Student: The target is a putative ribosomal protein L11 methyltransferase from Streptomyces.

Target sequence: MTRENMRRYAVDRESDFSLLGKEWTVLPGVYPSGSFSSTEFFARQDIYPKPGGTFLEIGCGAGVIAVTAATSGCGAVTATDINPEAVRNTEINAHRHGVAGKVSVRHGDLFDPLEADAEFDAVFWNSNGVEMPGDYRHRSTYERAFFDPGYKSHRHYIEHGLRHVSAGGRLFLGFSGHGNAALLHDFAERAGVTLVERARSGGATRVYRHPHLLLELVRA

Starting minibinder: GFIEEVEDILRNVKDLNDYYQQIAKFIREFLEILRNADEEGLSEKERKGFELEILILVNDLLDYHERR

A model of the two together, with the target as the first chain:
Amino acid sequence: MTRENMRRYAVDRESDFSLLGKEWTVLPGVYPSGSFSSTEFFARQDIYPKPGGTFLEIGCGAGVIAVTAATSGCGAVTATDINPEAVRNTEINAHRHGVAGKVSVRHGDLFDPLEADAEFDAVFWNSNGVEMPGDYRHRSTYERAFFDPGYKSHRHYIEHGLRHVSAGGRLFLGFSGHGNAALLHDFAERAGVTLVERARSGGATRVYRHPHLLLELVRA
Amino acid sequence: GFIEEVEDILRNVKDLNDYYQQIAKFIREFLEILRNADEEGLSEKERKGFELEILILVNDLLDYHERR
Repeated sequence: MTRENMRRYAVDRESDFSLLGKEWTVLPGVYPSGSFSSTEFFARQDIYPKPGGTFLEIGCGAGVIAVTAATSGCGAVTATDINPEAVRNTEINAHRHGVAGKVSVRHGDLFDPLEADAEFDAVFWNSNGVEMPGDYRHRSTYERAFFDPGYKSHRHYIEHGLRHVSAGGRLFLGFSGHGNAALLHDFAERAGVTLVERARSGGATRVYRHPHLLLELVRA
Repeated sequence: GFIEEVEDILRNVKDLNDYYQQIAKFIREFLEILRNADEEGLSEKERKGFELEILILVNDLLDYHERR
């Protein structure tokens, strides 16, 4: 048994975590989502299109939201992640939950793996990335799930996200109260975009006191 | 200090499932980067970024632990 084959079989042996009444696989090097994480909060929010509609998730991780969209009635789901292990992880979970035929997973940064004119009825990104100086260099691909140098990815999403939204569609950003809200709003103002808070999670633990925020991006 | 406080938290959380074992591993990796911050050439802002990410992960871990 090769090391590569052992990694594949380890994924198939037992469920790695429970969330949203389902069992999910998580691969090494993928930012795991779990019970009280932002992923659980955002997955329960009104971020999905009408039944039969199209959904895009940026930064799909283990694929919980993308798969939930597919099982909840979306006609087609596209998911992207800069981490190729997250792409594989999302494919595993789409197969595990019987929606592989609805979910297309693509490797790339933000919108880069999409056709330039691709549009979706709803678009969502859970932006967990902590701000770093603009010259910060990631040590590994998986650090990209944790750090956003110069908030460049946030800026790009705000500046370009609406071009990928169909007529009447919606563009969402999952954000944290620990984030640099001032910089985010500055980017939005410069781009002619208004950030509208649609939902907010409950209180924080003793260690950290910031909620999860669901923001919708609308033209100013 | 900060590193010692986080290490104490990690020592006191037990019986983590596979998901939270991965969270704990991420926390330990980032703590090691902070422990070697001078050798890594981290600026003050970069150090604060690592600290903030560690706190986010610790918060997720403690929410799990406290609800058990």

All structures and effects on binding here are computed, not measured.

Does the binder change E46W enhance binding?

Tutor: No, it is predicted to reduce binding sharply. E46, in the binder's third helix, rests against target M132, P133 and Y136. Tryptophan removes a negative charge near target D135, but the mutant has no reliable bound structure. Its large ring may not fit there.

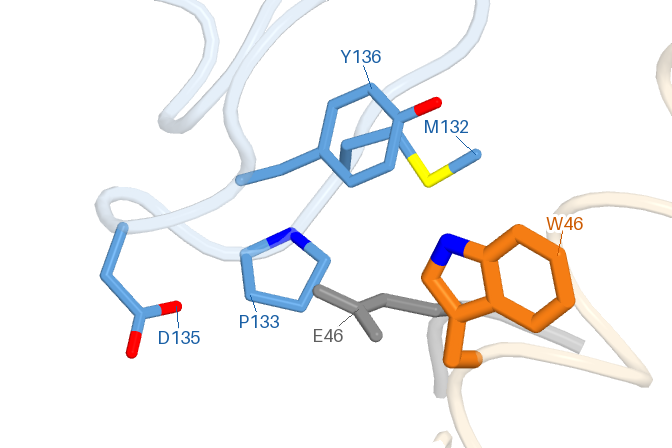
E46W laid onto the earlier design's pose, with the old side chain gray, the new one orange and target M132, P133, D135 and Y136 blue. In every panel, a dashed line is a polar contact in that particular model; a bond that most other predictions lack is treated as absent in the text.

Student: Does F50V improve on the starting design?

Tutor: No, predicted binding is far worse. One helical turn along, binder F50 nestles against target M132, Y136 and F147. With valine, the binder cannot be placed with confidence. A short, branched side chain probably cannot cover this hydrophobic patch as the ring does.

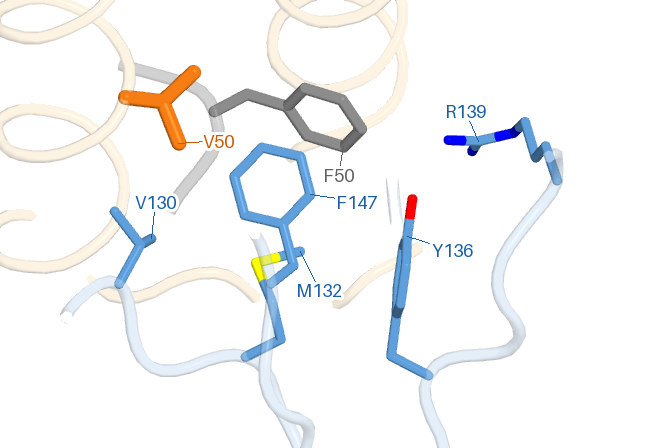
F50V with target V130, M132, Y136, R139 and F147.

Student: Suppose I introduce L55E. What happens to binding?

Tutor: Predicted binding increases greatly, and this mutant becomes the incumbent. In helix 3, the leucine only grazes target V207, whereas glutamate lies against target Y208. The binder also shifts: its E53 gains a hydrogen bond to target Y31, while its F26 and E29 leave target Y142. A polar side chain may suit this loop better, though the benefit could also come from the repositioning.

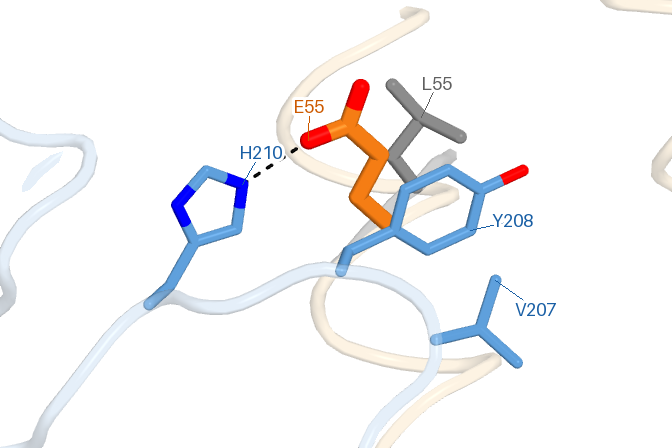
L55E with target V207, Y208 and H210.

Student: How does adding G41W affect the bound state?

Tutor: The modelled complex is strongly destabilised. G41, in a binder loop, has no lasting target contact. Tryptophan merely brushes target R139, and binder E40 loses its salt bridge to that arginine. The loop may need glycine's flexibility to keep those charges paired.

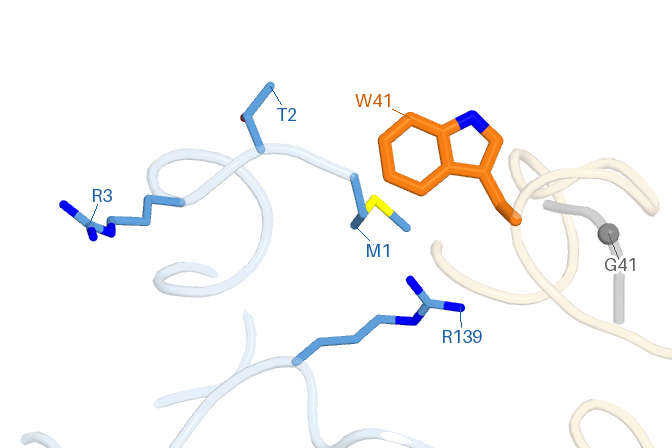
G41W with target M1, T2, R3 and R139.

Student: I need a binder at least as good as the incumbent. Does E46F clear that bar?

Tutor: No, it is predicted to fall short. Phenylalanine keeps contact with target M132 and P133 but trades Y136 for E131, and the binder shifts. Both aromatic replacements do worse, suggesting that this spot favors the slimmer, polar glutamate.

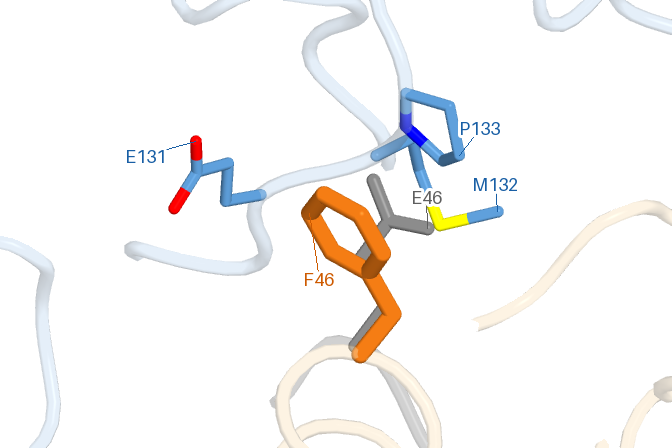
E46F with target E131, M132 and P133, the old binder laid onto the new pose.

Student: What happens to binding in the E5F mutant?

Tutor: It is expected to go down. E5, in binder helix 1, lightly touches target V207 and Y208, while phenylalanine finds no steady partner. The binder moves and its I9 loses target V207, so the added hydrophobic surface seems to earn nothing.

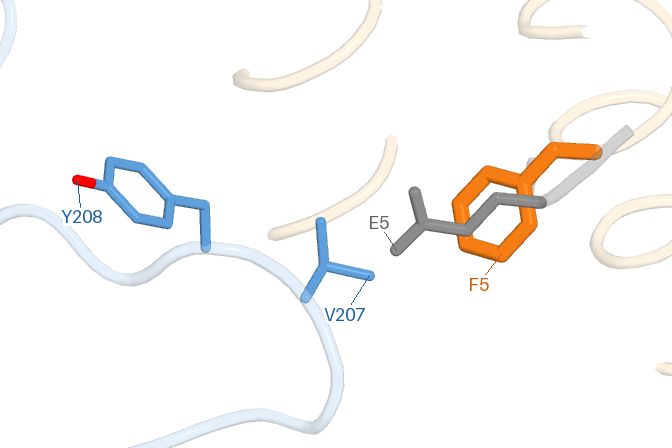
E5F with target V207 and Y208.

Student: Does E29D enhance binding?

Tutor: No, computed binding is essentially unaltered, so the incumbent stays. This helix 2 position exchanges a faint contact with target Y9 for contact with target R8. Both side chains are acidic, and their length seems to matter little.

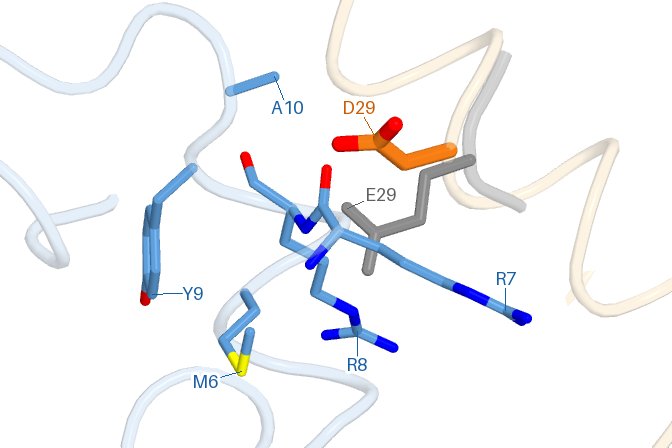
E29D with target M6, R7, R8, Y9 and A10.

Student: Does E66A improve binding?

Tutor: No, it makes predicted binding worse. Near the end of helix 3, E66 skims target T205, and alanine loses that touch. Binder I9 also leaves target V207, and binder E53 loses its hydrogen bond to target Y31. With so slight a local contact, the cost may be indirect.

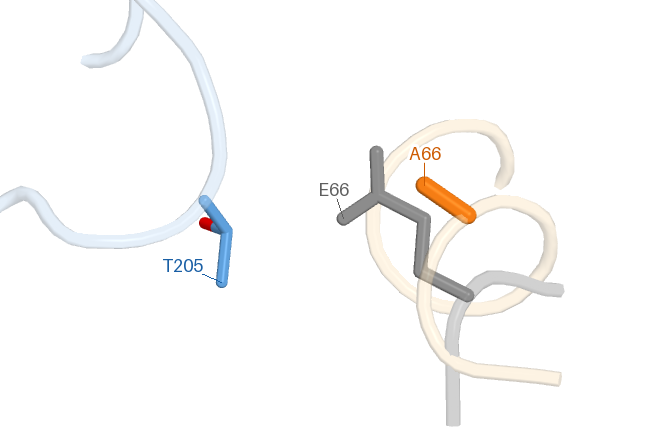
E66A with target T205.

Student: If I introduce E53A, what happens?

Tutor: Predicted binding increases, making L55E+E53A the incumbent. In helix 3, E53 hydrogen-bonds to target Y31 and touches target F146. Alanine gives up that bond and sits against target F146 and F147, while binder F30 gains target Y142 and E143. A small nonpolar group plausibly fits these rings better than a long, charged one, which is costly to remove from water.

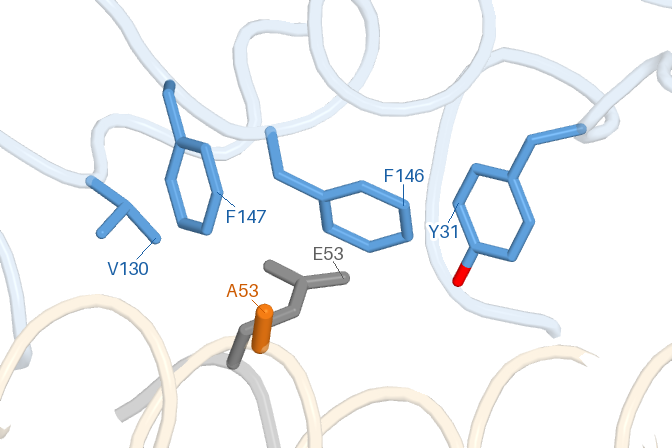
E53A with target Y31, V130, F146 and F147.

Student: How would you characterise the impact of F26G?

Tutor: The modelled complex is about as stable as before, and the change is not kept. F26, in helix 2, leans on target G29 and Y142, while glycine scarcely reaches Y142. New contacts may compensate: binder Y19 and Y20 meet target F36, and binder D60 hydrogen-bonds to target S35.

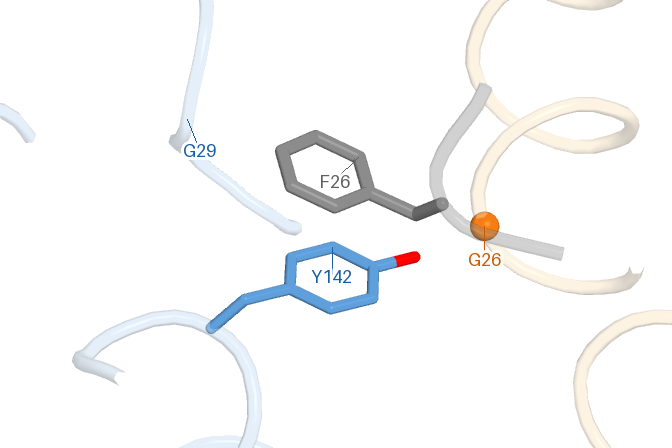
F26G with target G29 and Y142.

Student: Is Y20E at least as good as the incumbent?

Tutor: Yes, it is predicted to surpass it, so L55E+E53A+Y20E takes over. The helix 2 tyrosine only brushes target F36, and glutamate has no steady target contact. The gains appear elsewhere: binder K25 meets target V11, and binder D60 touches target F36 and hydrogen-bonds to target S35. Removing the ring may let the binder settle better.

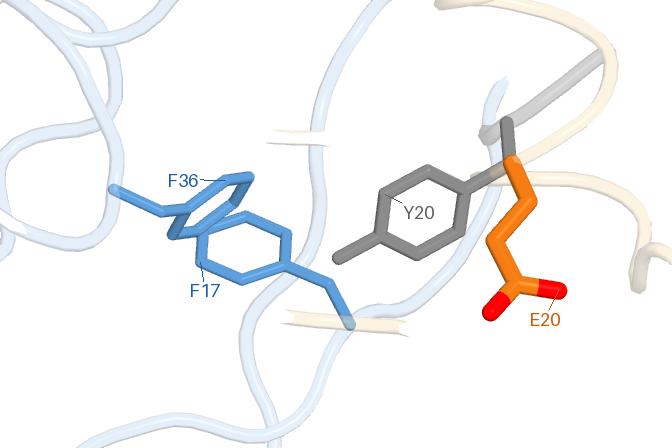
Y20E with target F17 and F36.

Student: What happens to binding with A53M?

Tutor: It is expected to drop. Methionine touches target F146 and F147 just as alanine does, but binder F30 loses target E143 and F146. The longer side chain may crowd this region. Since alanine beats both glutamate and methionine, small size appears to count here.

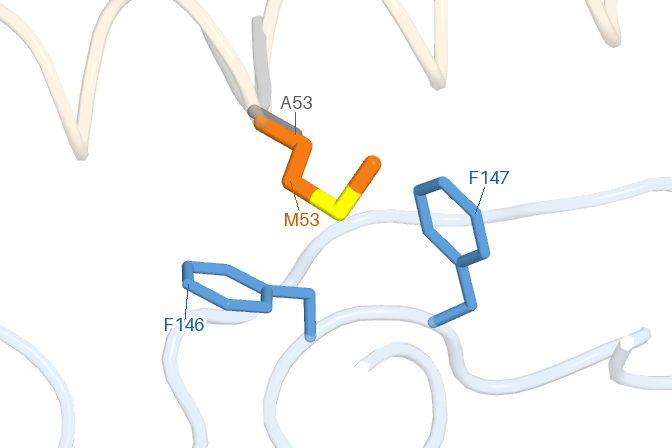
A53M with target F146 and F147.

Student: Does F26G enhance binding now that Y20E is present?

Tutor: No, predicted binding is again about the same, and F26 stays. Contact with target Y142 fades. Binder D63 gains a salt bridge to target R206, while binder N59 and D60 lose hydrogen bonds to target T205 and S35, respectively. These effects may roughly cancel.

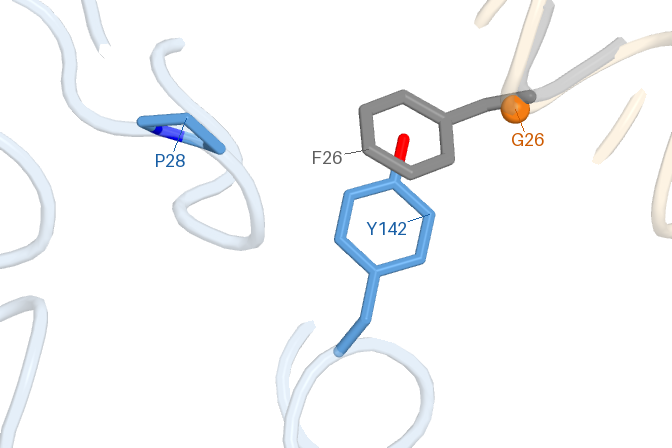
F26G with target P28 and Y142.

Student: Does L42Q improve binding?

Tutor: No, computed binding is worse. Either residue in this binder loop only grazes target R139, and the mutant even adds contacts elsewhere, so the contacts do not explain the result. Leucine might help support the binder's own fold.

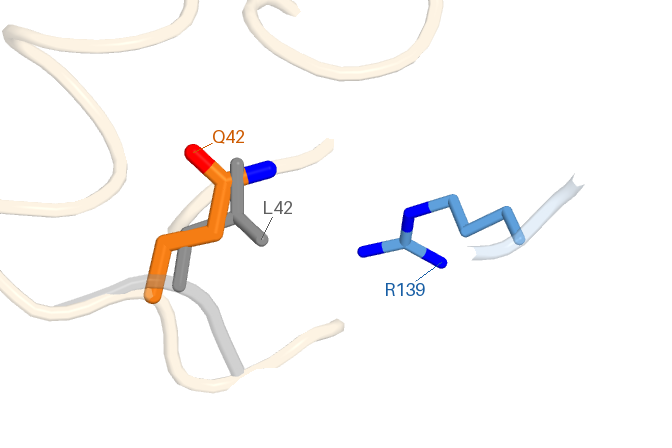
L42Q with target R139.

Student: And if I introduce R67K?

Tutor: Predicted binding stays put, and the incumbent keeps its arginine. At the end of binder helix 3, either residue forms a salt bridge with the target's E40, suggesting that positive charge matters more than its exact shape.

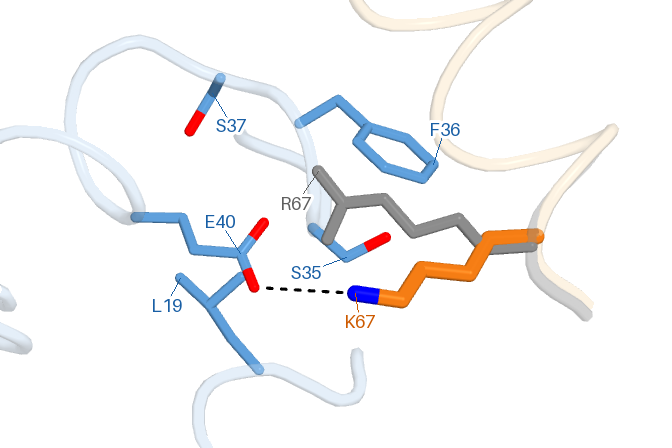
R67K with target L19, S35, F36, S37 and E40.

Student: Which design comes out best overall?

Tutor: L55E+E53A+Y20E, which has a confidently modelled interface and is predicted to bind far better than the start.

Its sequence: GFIEEVEDILRNVKDLNDYEQQIAKFIREFLEILRNADEEGLSEKERKGFELAIEILVNDLLDYHERR

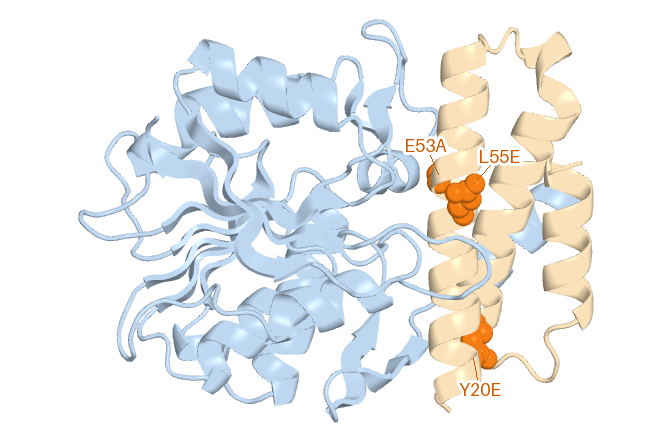
The whole final complex, target pale blue and binder pale orange, with the side chains changed by L55E+E53A+Y20E as orange spheres.

Student: What does this target want from a binder?

Tutor: The predictions favor a closely fitted helix 3 against target M132, Y136, F146 and F147: a large aromatic at binder position 50, a small nonpolar residue at 53 and glutamate at 46. Binder F30, I56 and L57 add hydrophobic contact around target F146, though no mutant tests them.

Around that core, they favor polar side chains. Binder E55 lies against target Y208 and, in the final model, hydrogen-bonds to target H210. Binder N59 and D60 supply further hydrogen bonds, binder E40 pairs with target R139, and arginine or lysine at binder 67 pairs with target E40. Glutamate is preferred to tyrosine at binder 20, while positions 26 and 29 tolerate the changes tried.

In the binder, the predictions argue against aromatics at 5, 41 and 46, valine at 50, long side chains at 53, glutamine at 42 and alanine at 66. Several of those positions hardly touch the target, so sparse contact does not make a residue safe to change.